The starting design is a 124-residue nanobody that sits against a phage protein mainly through its CDR3 loop.

Target: MSNLKTYVEVHFGGKQRLLKYDVNSACDLEDHFGKGVPAILNEEQIGFRLCRGFYWAGLKWKEHGLTIQRVGLMLNKEIQEEGKTIMDMMEPVMDALKKSRLLNAPKDEFDEQDAVGNEEEPDEDSEVTPN

Starting nanobody: QVQLQESGGGLVQTGGSLRLSCKASGRSISRYNVAWSRQAPGKQREFVASISRSDGSTYYSGSVKGRFTVSRDNAKETVYLQMNDLKPEDSAVYYCAANRGVHVGRFIQLYDYWGRGTQVTVSS

A model of the two together, with the target as the first chain:
């Protein structure tokens, strides 16, 4: 088991699986939904298609060859047999997205205001050694 | 690190209005997507509204849509939540939160920075 803390263990489709998001997962989601990640995340309602897509994209790193239809069958098992709601199923997805740090800038990124109060250099996106 | 401070809470009668402010310091608010959430006693913290750093797109929970408006004033380093037609069920501690990167909207678990909260109480 990796100690990177970039995945979440989830019971899904009858066994324990590893849910993880990275750049490839984000691209898979954008290809699948036909729109950018911000638009996907800000849909007015969280439904079956969104949940299925996130599980598919998040399981593929370990479950090679996984199809969206197979994920649908696994999700159906969780909902109809295990009594989960779509919102219940989204909790591990959000935990995995949080662990990925994919959607947020690093917390240790250089901060001109905290550094010394010096005038800022126009050093965009370059990482400056943190304190 | 960006630091967030909410203000503008208080006691208001049903049907009244309040304007909450989320003031940023340490970093420019213009670098952050900002969300408002709230937590009533005995309930889970829930999403209220958010505003994107990139294009100013806004999103609202169904319970506040049409009554609340989120806005941003980068010159004042502040994000506002205008709350109109307040109801007793709007009573809660209101928190602002921020992240850099993708606008994560309603997914409040994904915001990195949080204020300390401001109490809003709506009397019957």
């Amino acid at each position: 088991m990796s100690n990177l803390k970039t995945y979440v263990e989830v019971h899904f489709g009858g066994k324990q699986r590893l849910l993880k998001y990275d750049v490839n997962s984000a691209c898979d989601l954008e290809d699948h939904f036909g729109k950018g990640v911000p638009a996907i995340l800000n849909e007015e309602q969280i439904g079956f298609r969104l949940c299925r897509g996130f599980y598919w994209a998040g399981l593929k790193w370990k479950e090679h060859g996984l199809t969206i239809q197979r994920v649908g069958l696994m999700l159906n098992k969780e909902i109809q047999e295990e009594g989960k709601t779509i919102m219940d199923m989204m909790e591990p997805v959000m935990d995995a997205l949080k662990k990925s740090r994919l959607l947020n800038a690093p917390k240790d990124e250089f901060d001109e205001q905290d550094a010394v109060g010096n005038e800022e250099e126009p050093d965009e996106d370059s990482e400056v050694t943190p304190n | 690190q960006v630091q967030l401070q909410e203000s503008g809470g208080g006691l208001v009668q049903t049907g009244g209005s309040l304007r909450l402010s989320c003031k940023a310091s340490g970093r420019s608010i213009s670098r952050y997507n900002v969300a408002w959430s709230r937590q009533a006693p005995g309930k889970q913290r829930e999403f209220v509204a958010s505003i994107s750093r990139s294009d100013g797109s806004t999103y609202y929970s169904g319970s506040v849509k049409g009554r609340f408006t989120v806005s941003r004033d980068n010159a004042k380093e502040t994000v506002y939540l205008q709350m109109n037609d307040l109801k007793p069920e709007d009573s809660a501690v209101y928190y602002c939160a921020a992240n850099r990167g993708v606008h994560v909207g309603r997914f409040i678990q994904l915001y990195d920075y949080w204020g300390r909260g401001t109490q809003v109480t709506v009397s019957s």

Residues are numbered sequentially along each chain, not by an antibody scheme. All structures and changes in binding described here are predictions rather than measurements.

The binder's Arg106 hydrogen-bonds to the backbone of target Glu43 and Glu44, while its Phe107 and Leu110 lie against a hydrophobic patch around target Met94. Binder residues 99 to 104 mostly follow the target loop from Leu103 to Ala105. Each mutant is compared with the parent, the best design up to that point.

## Position 112

Does predicted binding go down after p.Asp112Leu? No, it stays about level. In CDR3, Asp112 forms a salt bridge with target Arg101 and touches Lys107. Leucine cannot pair with a charge and rests against target Asn104 as the pose shifts. The salt bridge therefore seems dispensable, and the parent stays.

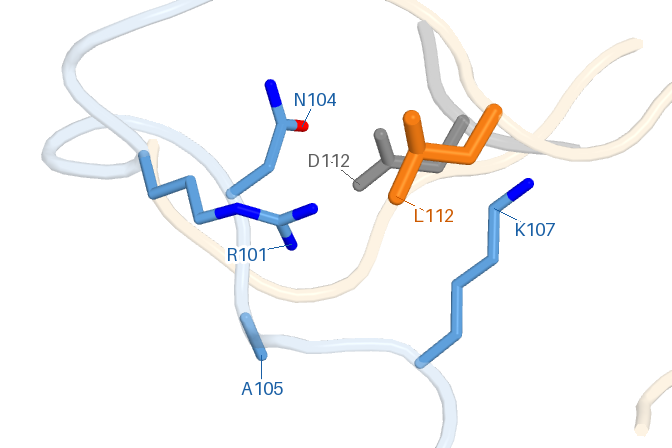
The site of p.Asp112Leu, with the old side chain gray, the new one orange, and target Arg101, Asn104 and Lys107 blue. The close-ups each come from a single predicted structure, whose polar contacts are dashed; the discussion ignores those that don't recur across predictions.

## Positions 100 and 112

Would p.Arg100Lys with p.Asp112Thr be preferred over the parent? No, neither design is predicted to bind better. Lys100 in CDR3 still touches target Ala105 but loses the backbone hydrogen bond to it. Thr112 trades the salt bridge for a hydrogen bond to target Asn104. Gains and losses may cancel in the shifted pose, and neither replacement is kept.

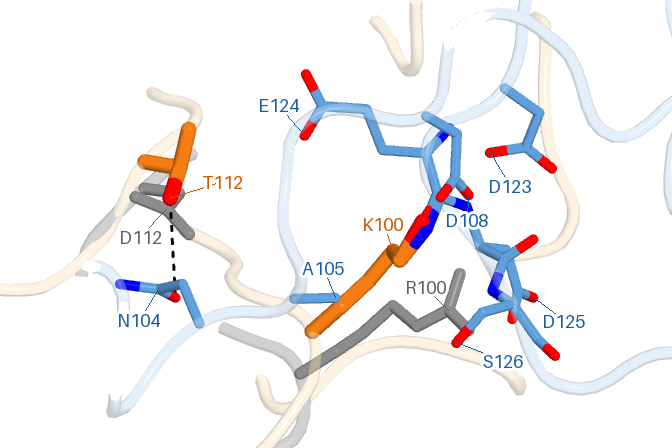
Replacements p.Arg100Lys and p.Asp112Thr near target Asn104, Ala105 and Asp108.

## Positions 99 and 106

What's the verdict on p.Asn99Thr with p.Arg106Lys? Unfavourable, with weaker predicted binding. In the parent, Asn99 hydrogen-bonds to target Asn104, and Arg106 grips the target backbone while lying along Ile46. The mutant has no reliable pose. Lysine keeps the charge but lacks arginine's broad, hydrogen-bonding guanidinium group, which may matter, though Thr99 could also be responsible.

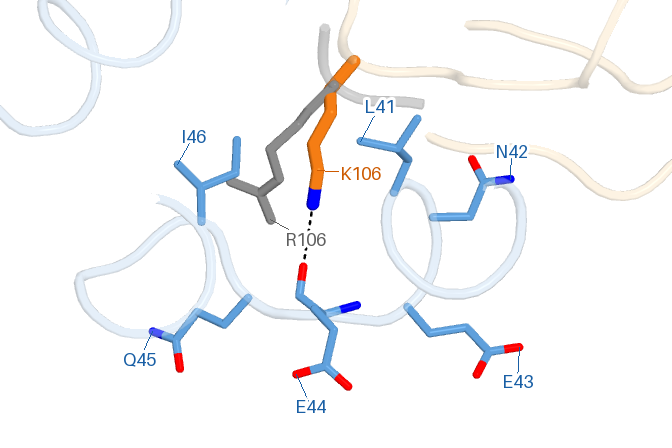
Replacement p.Arg106Lys beside target Glu43, Glu44 and Ile46.

## Positions 106 and 112

Does p.Arg106Asn with p.Asp112Tyr sacrifice binding strength? Yes, predicted strength falls, and the pair is dropped. The mutant cannot be placed with confidence. Asparagine may be too short to reach the backbone of target Glu43 and Glu44. Since position 112 tolerates leucine and threonine, suspicion falls on position 106, although tyrosine's bulk could contribute.

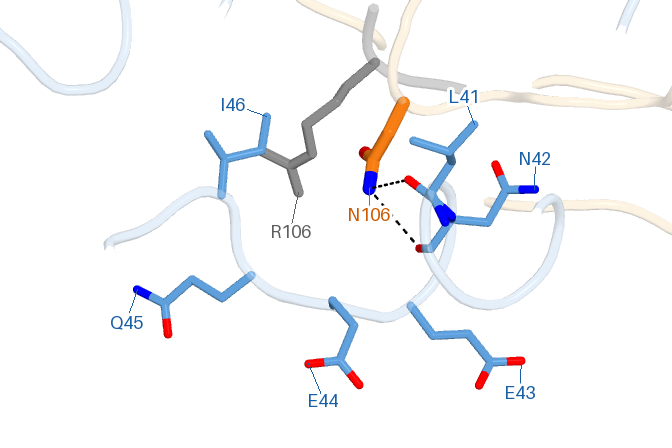
Replacement p.Arg106Asn with target residues Leu41 through Ile46.

## Positions 59 and 105

Does binding survive p.Tyr59Ile with p.Gly105Phe intact? Yes, it is predicted to be about the same. Ile59 in CDR2 touches target Asn42, as tyrosine does. Gly105 in CDR3 only grazes Asn42, whereas phenylalanine reaches target Pro38, Leu41 and Leu103. However, the pose shifts and binder Val102 loses its backbone bond to Leu103, perhaps offsetting the new hydrophobic contact. The parent stays.

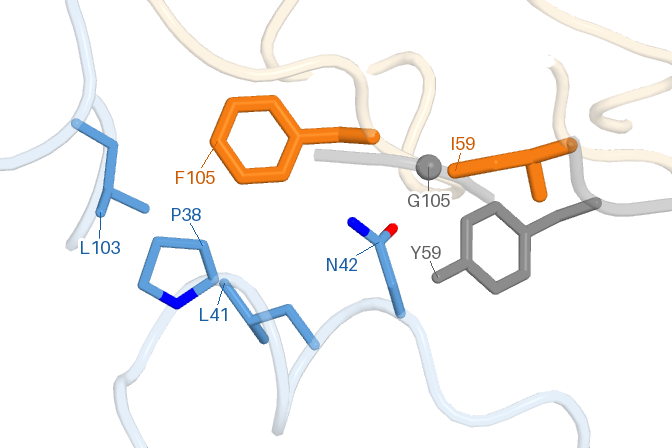
Replacements p.Gly105Phe and p.Tyr59Ile with target Pro38, Leu41, Asn42 and Leu103.

## Positions 27 and 107

Does predicted binding go down after p.Arg27His with p.Phe107Glu? Yes, it drops sharply. Arg27 in CDR1 merely brushes the target, but Phe107 nestles against target Leu41, Ile46 and Met94. No dependable pose emerges for the mutant. Putting a negative charge among those greasy side chains is the likelier cause, though neither replacement is tested alone.

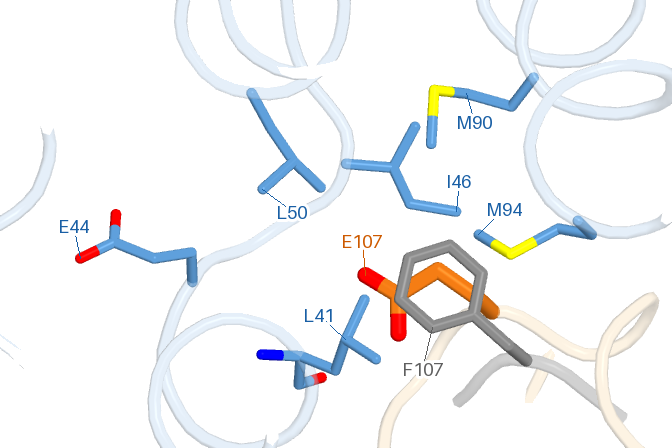
Replacement p.Phe107Glu among target Leu41, Ile46, Met90 and Met94.

## Positions 104 and 106

Would p.Val104Thr with p.Arg106Gly be preferred? No, the parent is predicted to bind better, and the mutant's placement is uncertain. Threonine brings a hydroxyl to where Val104 in CDR3 meets the nonpolar target Leu103. Glycine removes the whole side chain that holds the target's Glu43 to Ile46 stretch. Either could be costly.

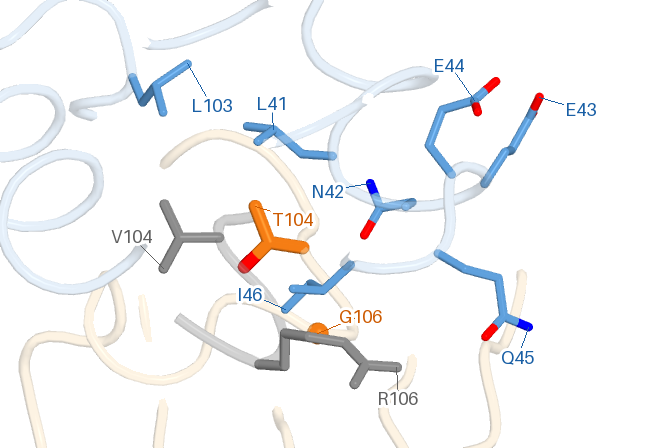
Replacements p.Arg106Gly and p.Val104Thr near target Glu43, Glu44, Ile46 and Leu103.

## Positions 105 and 107

What's the verdict on p.Gly105Tyr with p.Phe107Ser? Neutral: predicted binding is essentially unchanged, so the parent stays. Ser107 hardly reaches the hydrophobic patch that phenylalanine covers. Tyr105 settles against target Asn42 and bonds to it through the backbone, and binder Arg106 also gains contact with Asn42 in the shifted pose. These additions may compensate for the lost ring.

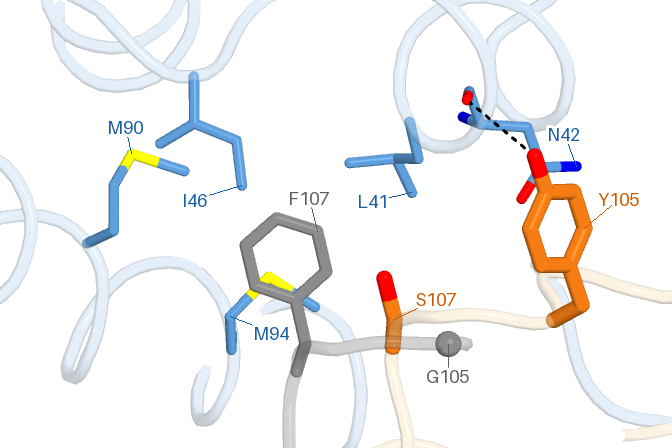
Replacements p.Phe107Ser and p.Gly105Tyr with target Leu41, Asn42 and Met94.

## Positions 101 and 106

Does p.Gly101Ala with p.Arg106Leu sacrifice strength? Yes, predicted binding weakens, with no trustworthy pose to inspect. Gly101 in CDR3 skims target Leu103 and Ala105, where a methyl group might crowd the loop. Leucine could suit target Ile46, but its side chain cannot supply arginine's hydrogen bonds. Neither is kept.

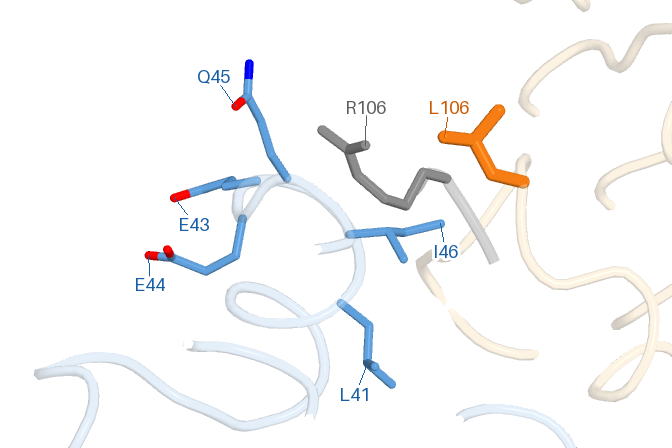
Replacement p.Arg106Leu beside target Glu43, Glu44 and Ile46.

## Positions 26 and 105

Does binding survive p.Gly26Ile with p.Gly105Phe? Yes, and it is predicted to improve, making this mutant the parent. Ile26 in CDR1 touches target Asp114, where glycine has no lasting contact. Phe105 now lies against target Asn42 and bonds to it through the backbone. As the pose shifts, binder Arg106 gains hydrogen bonds to the backbone of target Leu41 and Asn42, losing the one to Glu43. The closer hold around Asn42 may explain the gain, but the replacements share the credit.

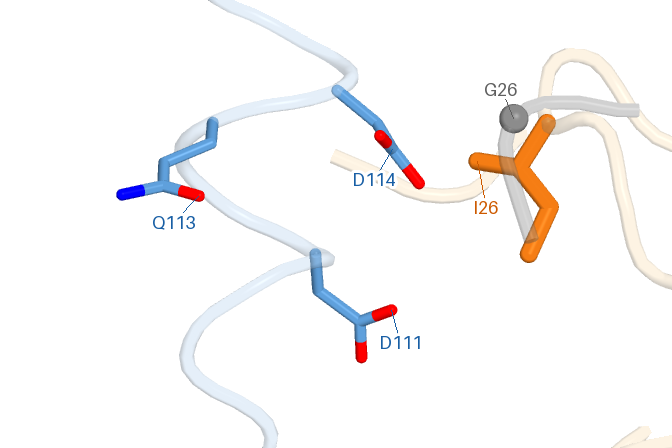
Replacement p.Gly26Ile near target Asp111, Gln113 and Asp114.

## Position 26

Does predicted binding go down after p.Ile26Arg? No, it stays about level. Arginine might seem a natural partner for target Asp114, yet it makes only glancing contact and no salt bridge. Isoleucine's contact there apparently counts for little, though the parent keeps it.

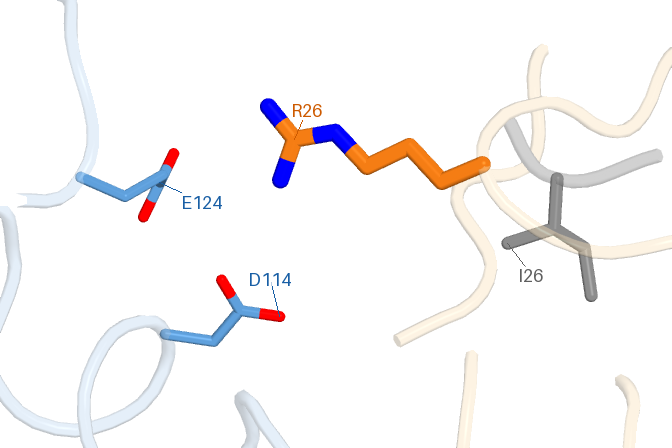
Replacement p.Ile26Arg near target Asp114 and Glu124, with the old binder laid onto the new pose.

## Positions 105 and 106

Would p.Phe105Tyr with p.Arg106Leu be preferred? No, the parent has better predicted binding. Tyr105 reproduces phenylalanine's contacts with target Asn42. Leu106 still touches Asn42 but loses target Ile46 and the hydrogen bonds to the backbone of Leu41, Asn42 and Glu44. This points to the missing arginine as the main cost.

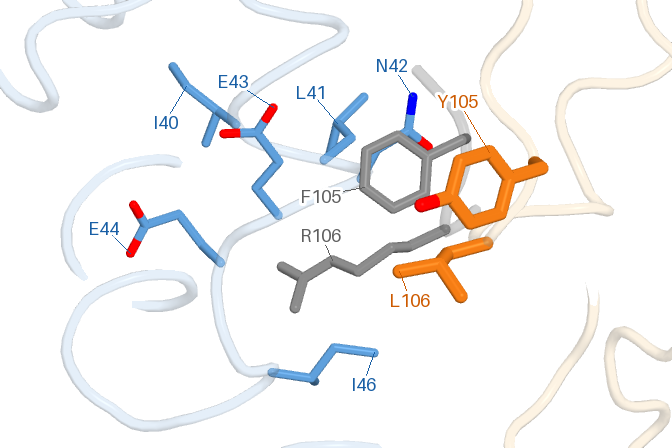
Replacements p.Arg106Leu and p.Phe105Tyr with target Leu41, Asn42, Glu44 and Ile46.

## Positions 26 and 31

What's the verdict on p.Ile26Gly with p.Arg31Met? Favourable: predicted binding improves, and this becomes the parent. Restoring Gly26 gives up the contact with target Asp114. Arg31 in CDR1 only brushes target Phe110 and Asp114, and methionine makes no consistent contact. The contacts do not explain the gain, but Ile26 is evidently unnecessary here.

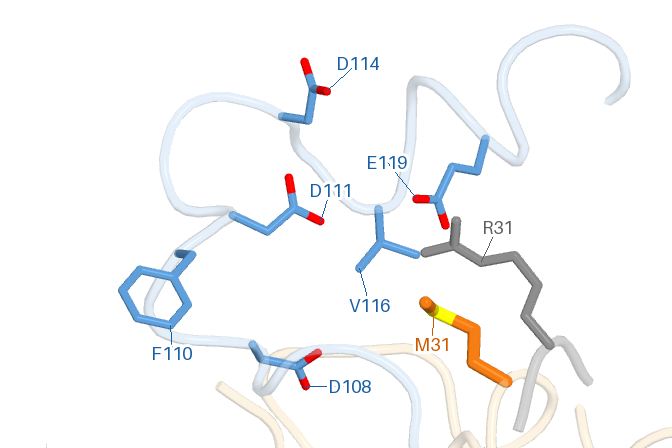
Replacement p.Arg31Met near target Phe110, Asp111 and Asp114.

## Positions 100 and 112, with proline

Does p.Arg100Lys with p.Asp112Pro sacrifice strength? Yes, the predicted loss is large, and the pose is unresolved. In this parent, Arg100 forms a salt bridge with target Asp108, while Asp112 pairs with target Arg101 and hydrogen-bonds to Asn104. Lys100 is tolerated alongside Thr112 in the starting design, so proline's rigid backbone is the stronger suspect, perhaps distorting CDR3.

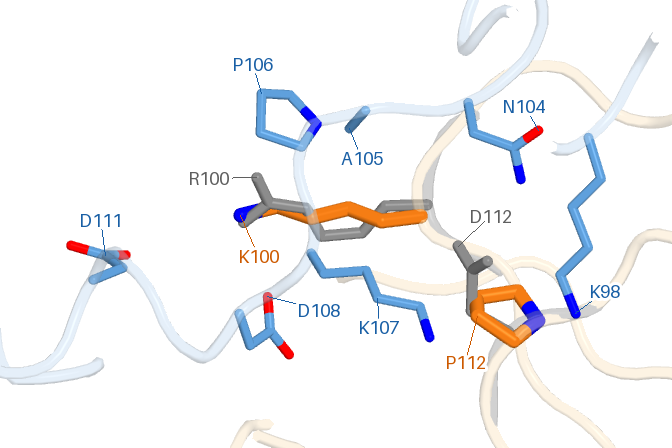
Replacements p.Arg100Lys and p.Asp112Pro near target Asn104, Ala105 and Asp108, with the mutant laid onto the earlier design's pose.

## Positions 28 and 106

Does binding survive p.Ser28Asn with p.Arg106Asp intact? No, it is predicted to weaken greatly, and no convincing pose is found. Ser28 in CDR1 has no regular target contact to lose. Aspartate, however, cannot donate Arg106's hydrogen bonds, and its charge may be repelled by target Glu43 and Glu44. The parent stays.

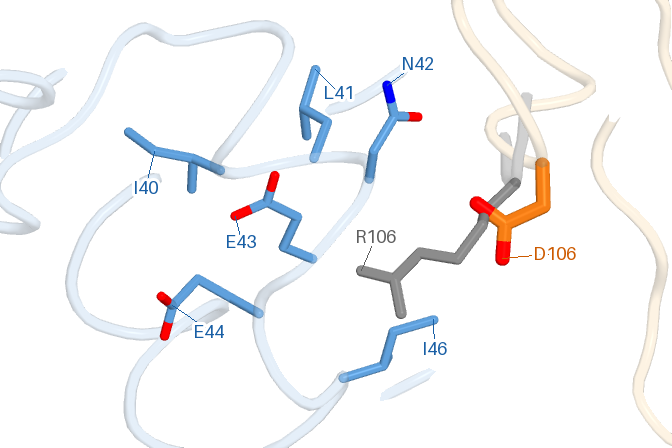
Replacement p.Arg106Asp near target Asn42, Glu43 and Glu44, with the mutant laid onto the earlier design's pose.

## Position 103

Does predicted binding go down after p.His103Thr? No, it goes up, and the replacement is carried forward. His103 in CDR3 offers just a backbone hydrogen bond to target Asn42. Threonine keeps it, fits against target Pro38 and Ala105, and bonds to the backbone of Leu103 through both its hydroxyl and its own backbone. The pose shifts, and binder Gly101 pairs with the backbone of Ala105. The smaller side chain seems to let the two loops lie closer.

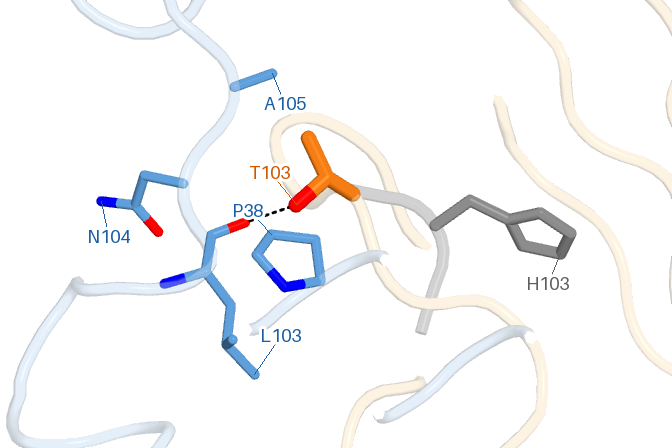
Replacement p.His103Thr with target Pro38, Leu103 and Ala105, the old binder laid onto the new pose.

## Positions 105 and 110

Would p.Phe105Gln with p.Leu110Met be preferred? No, the parent is predicted to bind far better. Met110 in CDR3 retains leucine's contacts with target Met94, Lys98 and Leu103. Gln105 keeps the backbone bond to target Asn42 but no longer lies against it. The pose shifts, and binder Gly101 and Thr103 lose their backbone pairing with the target loop. Losing the ring may unsettle CDR3, though methionine could share the blame.

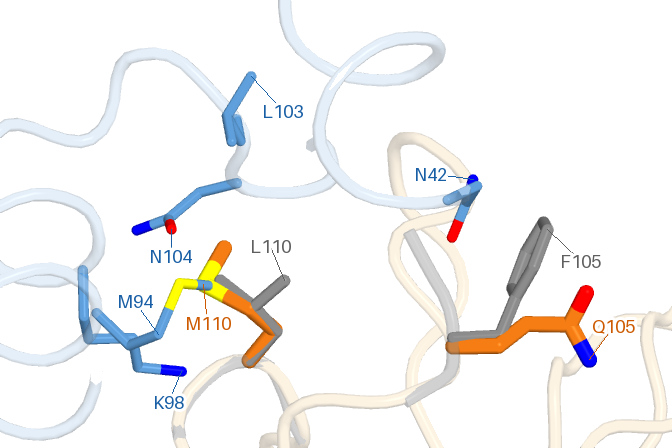
Replacements p.Leu110Met and p.Phe105Gln with target Asn42, Met94, Lys98 and Leu103, the old binder laid onto the new pose.

## What this target wants

The best design carries p.Arg31Met, p.His103Thr and p.Gly105Phe. It has a confidently modelled interface and is predicted to bind far better than the start.

Its sequence: QVQLQESGGGLVQTGGSLRLSCKASGRSISMYNVAWSRQAPGKQREFVASISRSDGSTYYSGSVKGRFTVSRDNAKETVYLQMNDLKPEDSAVYYCAANRGVTVFRFIQLYDYWGRGTQVTVSS

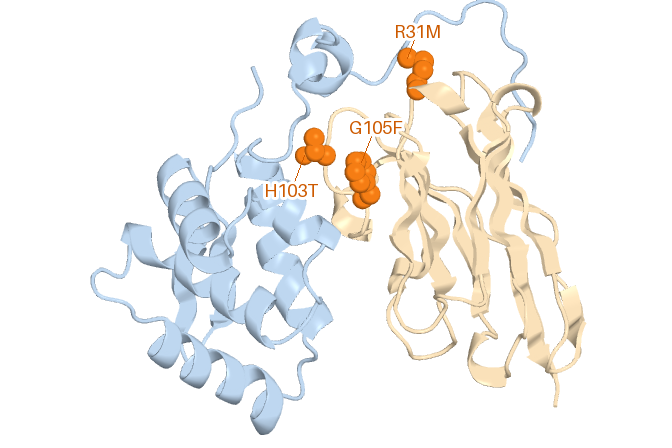
The whole final complex, with the target pale blue, the binder pale orange, and side chains that differ from the start as orange spheres.

The predictions favor a CDR3 that combines backbone hydrogen bonds with hydrophobic contact. Binder position 106 appears to need arginine, reaching the backbone of target Leu41, Asn42 and Glu44. Every mutant lacking it fares worse, although each carries a second replacement. Position 103 favors small, hydroxyl-bearing threonine against the target's Leu103 loop. Position 105 favors an aromatic ring beside target Asn42, though its benefit depends on the accompanying residues.

Nonpolar side chains at binder positions 104, 107 and 110 cover the target's Leu41, Met94 and Leu103 surface, with serine tolerated at 107 alongside Tyr105. Position 26 is more forgiving, and 112 accepts leucine or threonine. The predictions suggest avoiding negative charge at 106 or 107, proline at 112, and glutamine at 105 together with methionine at 110.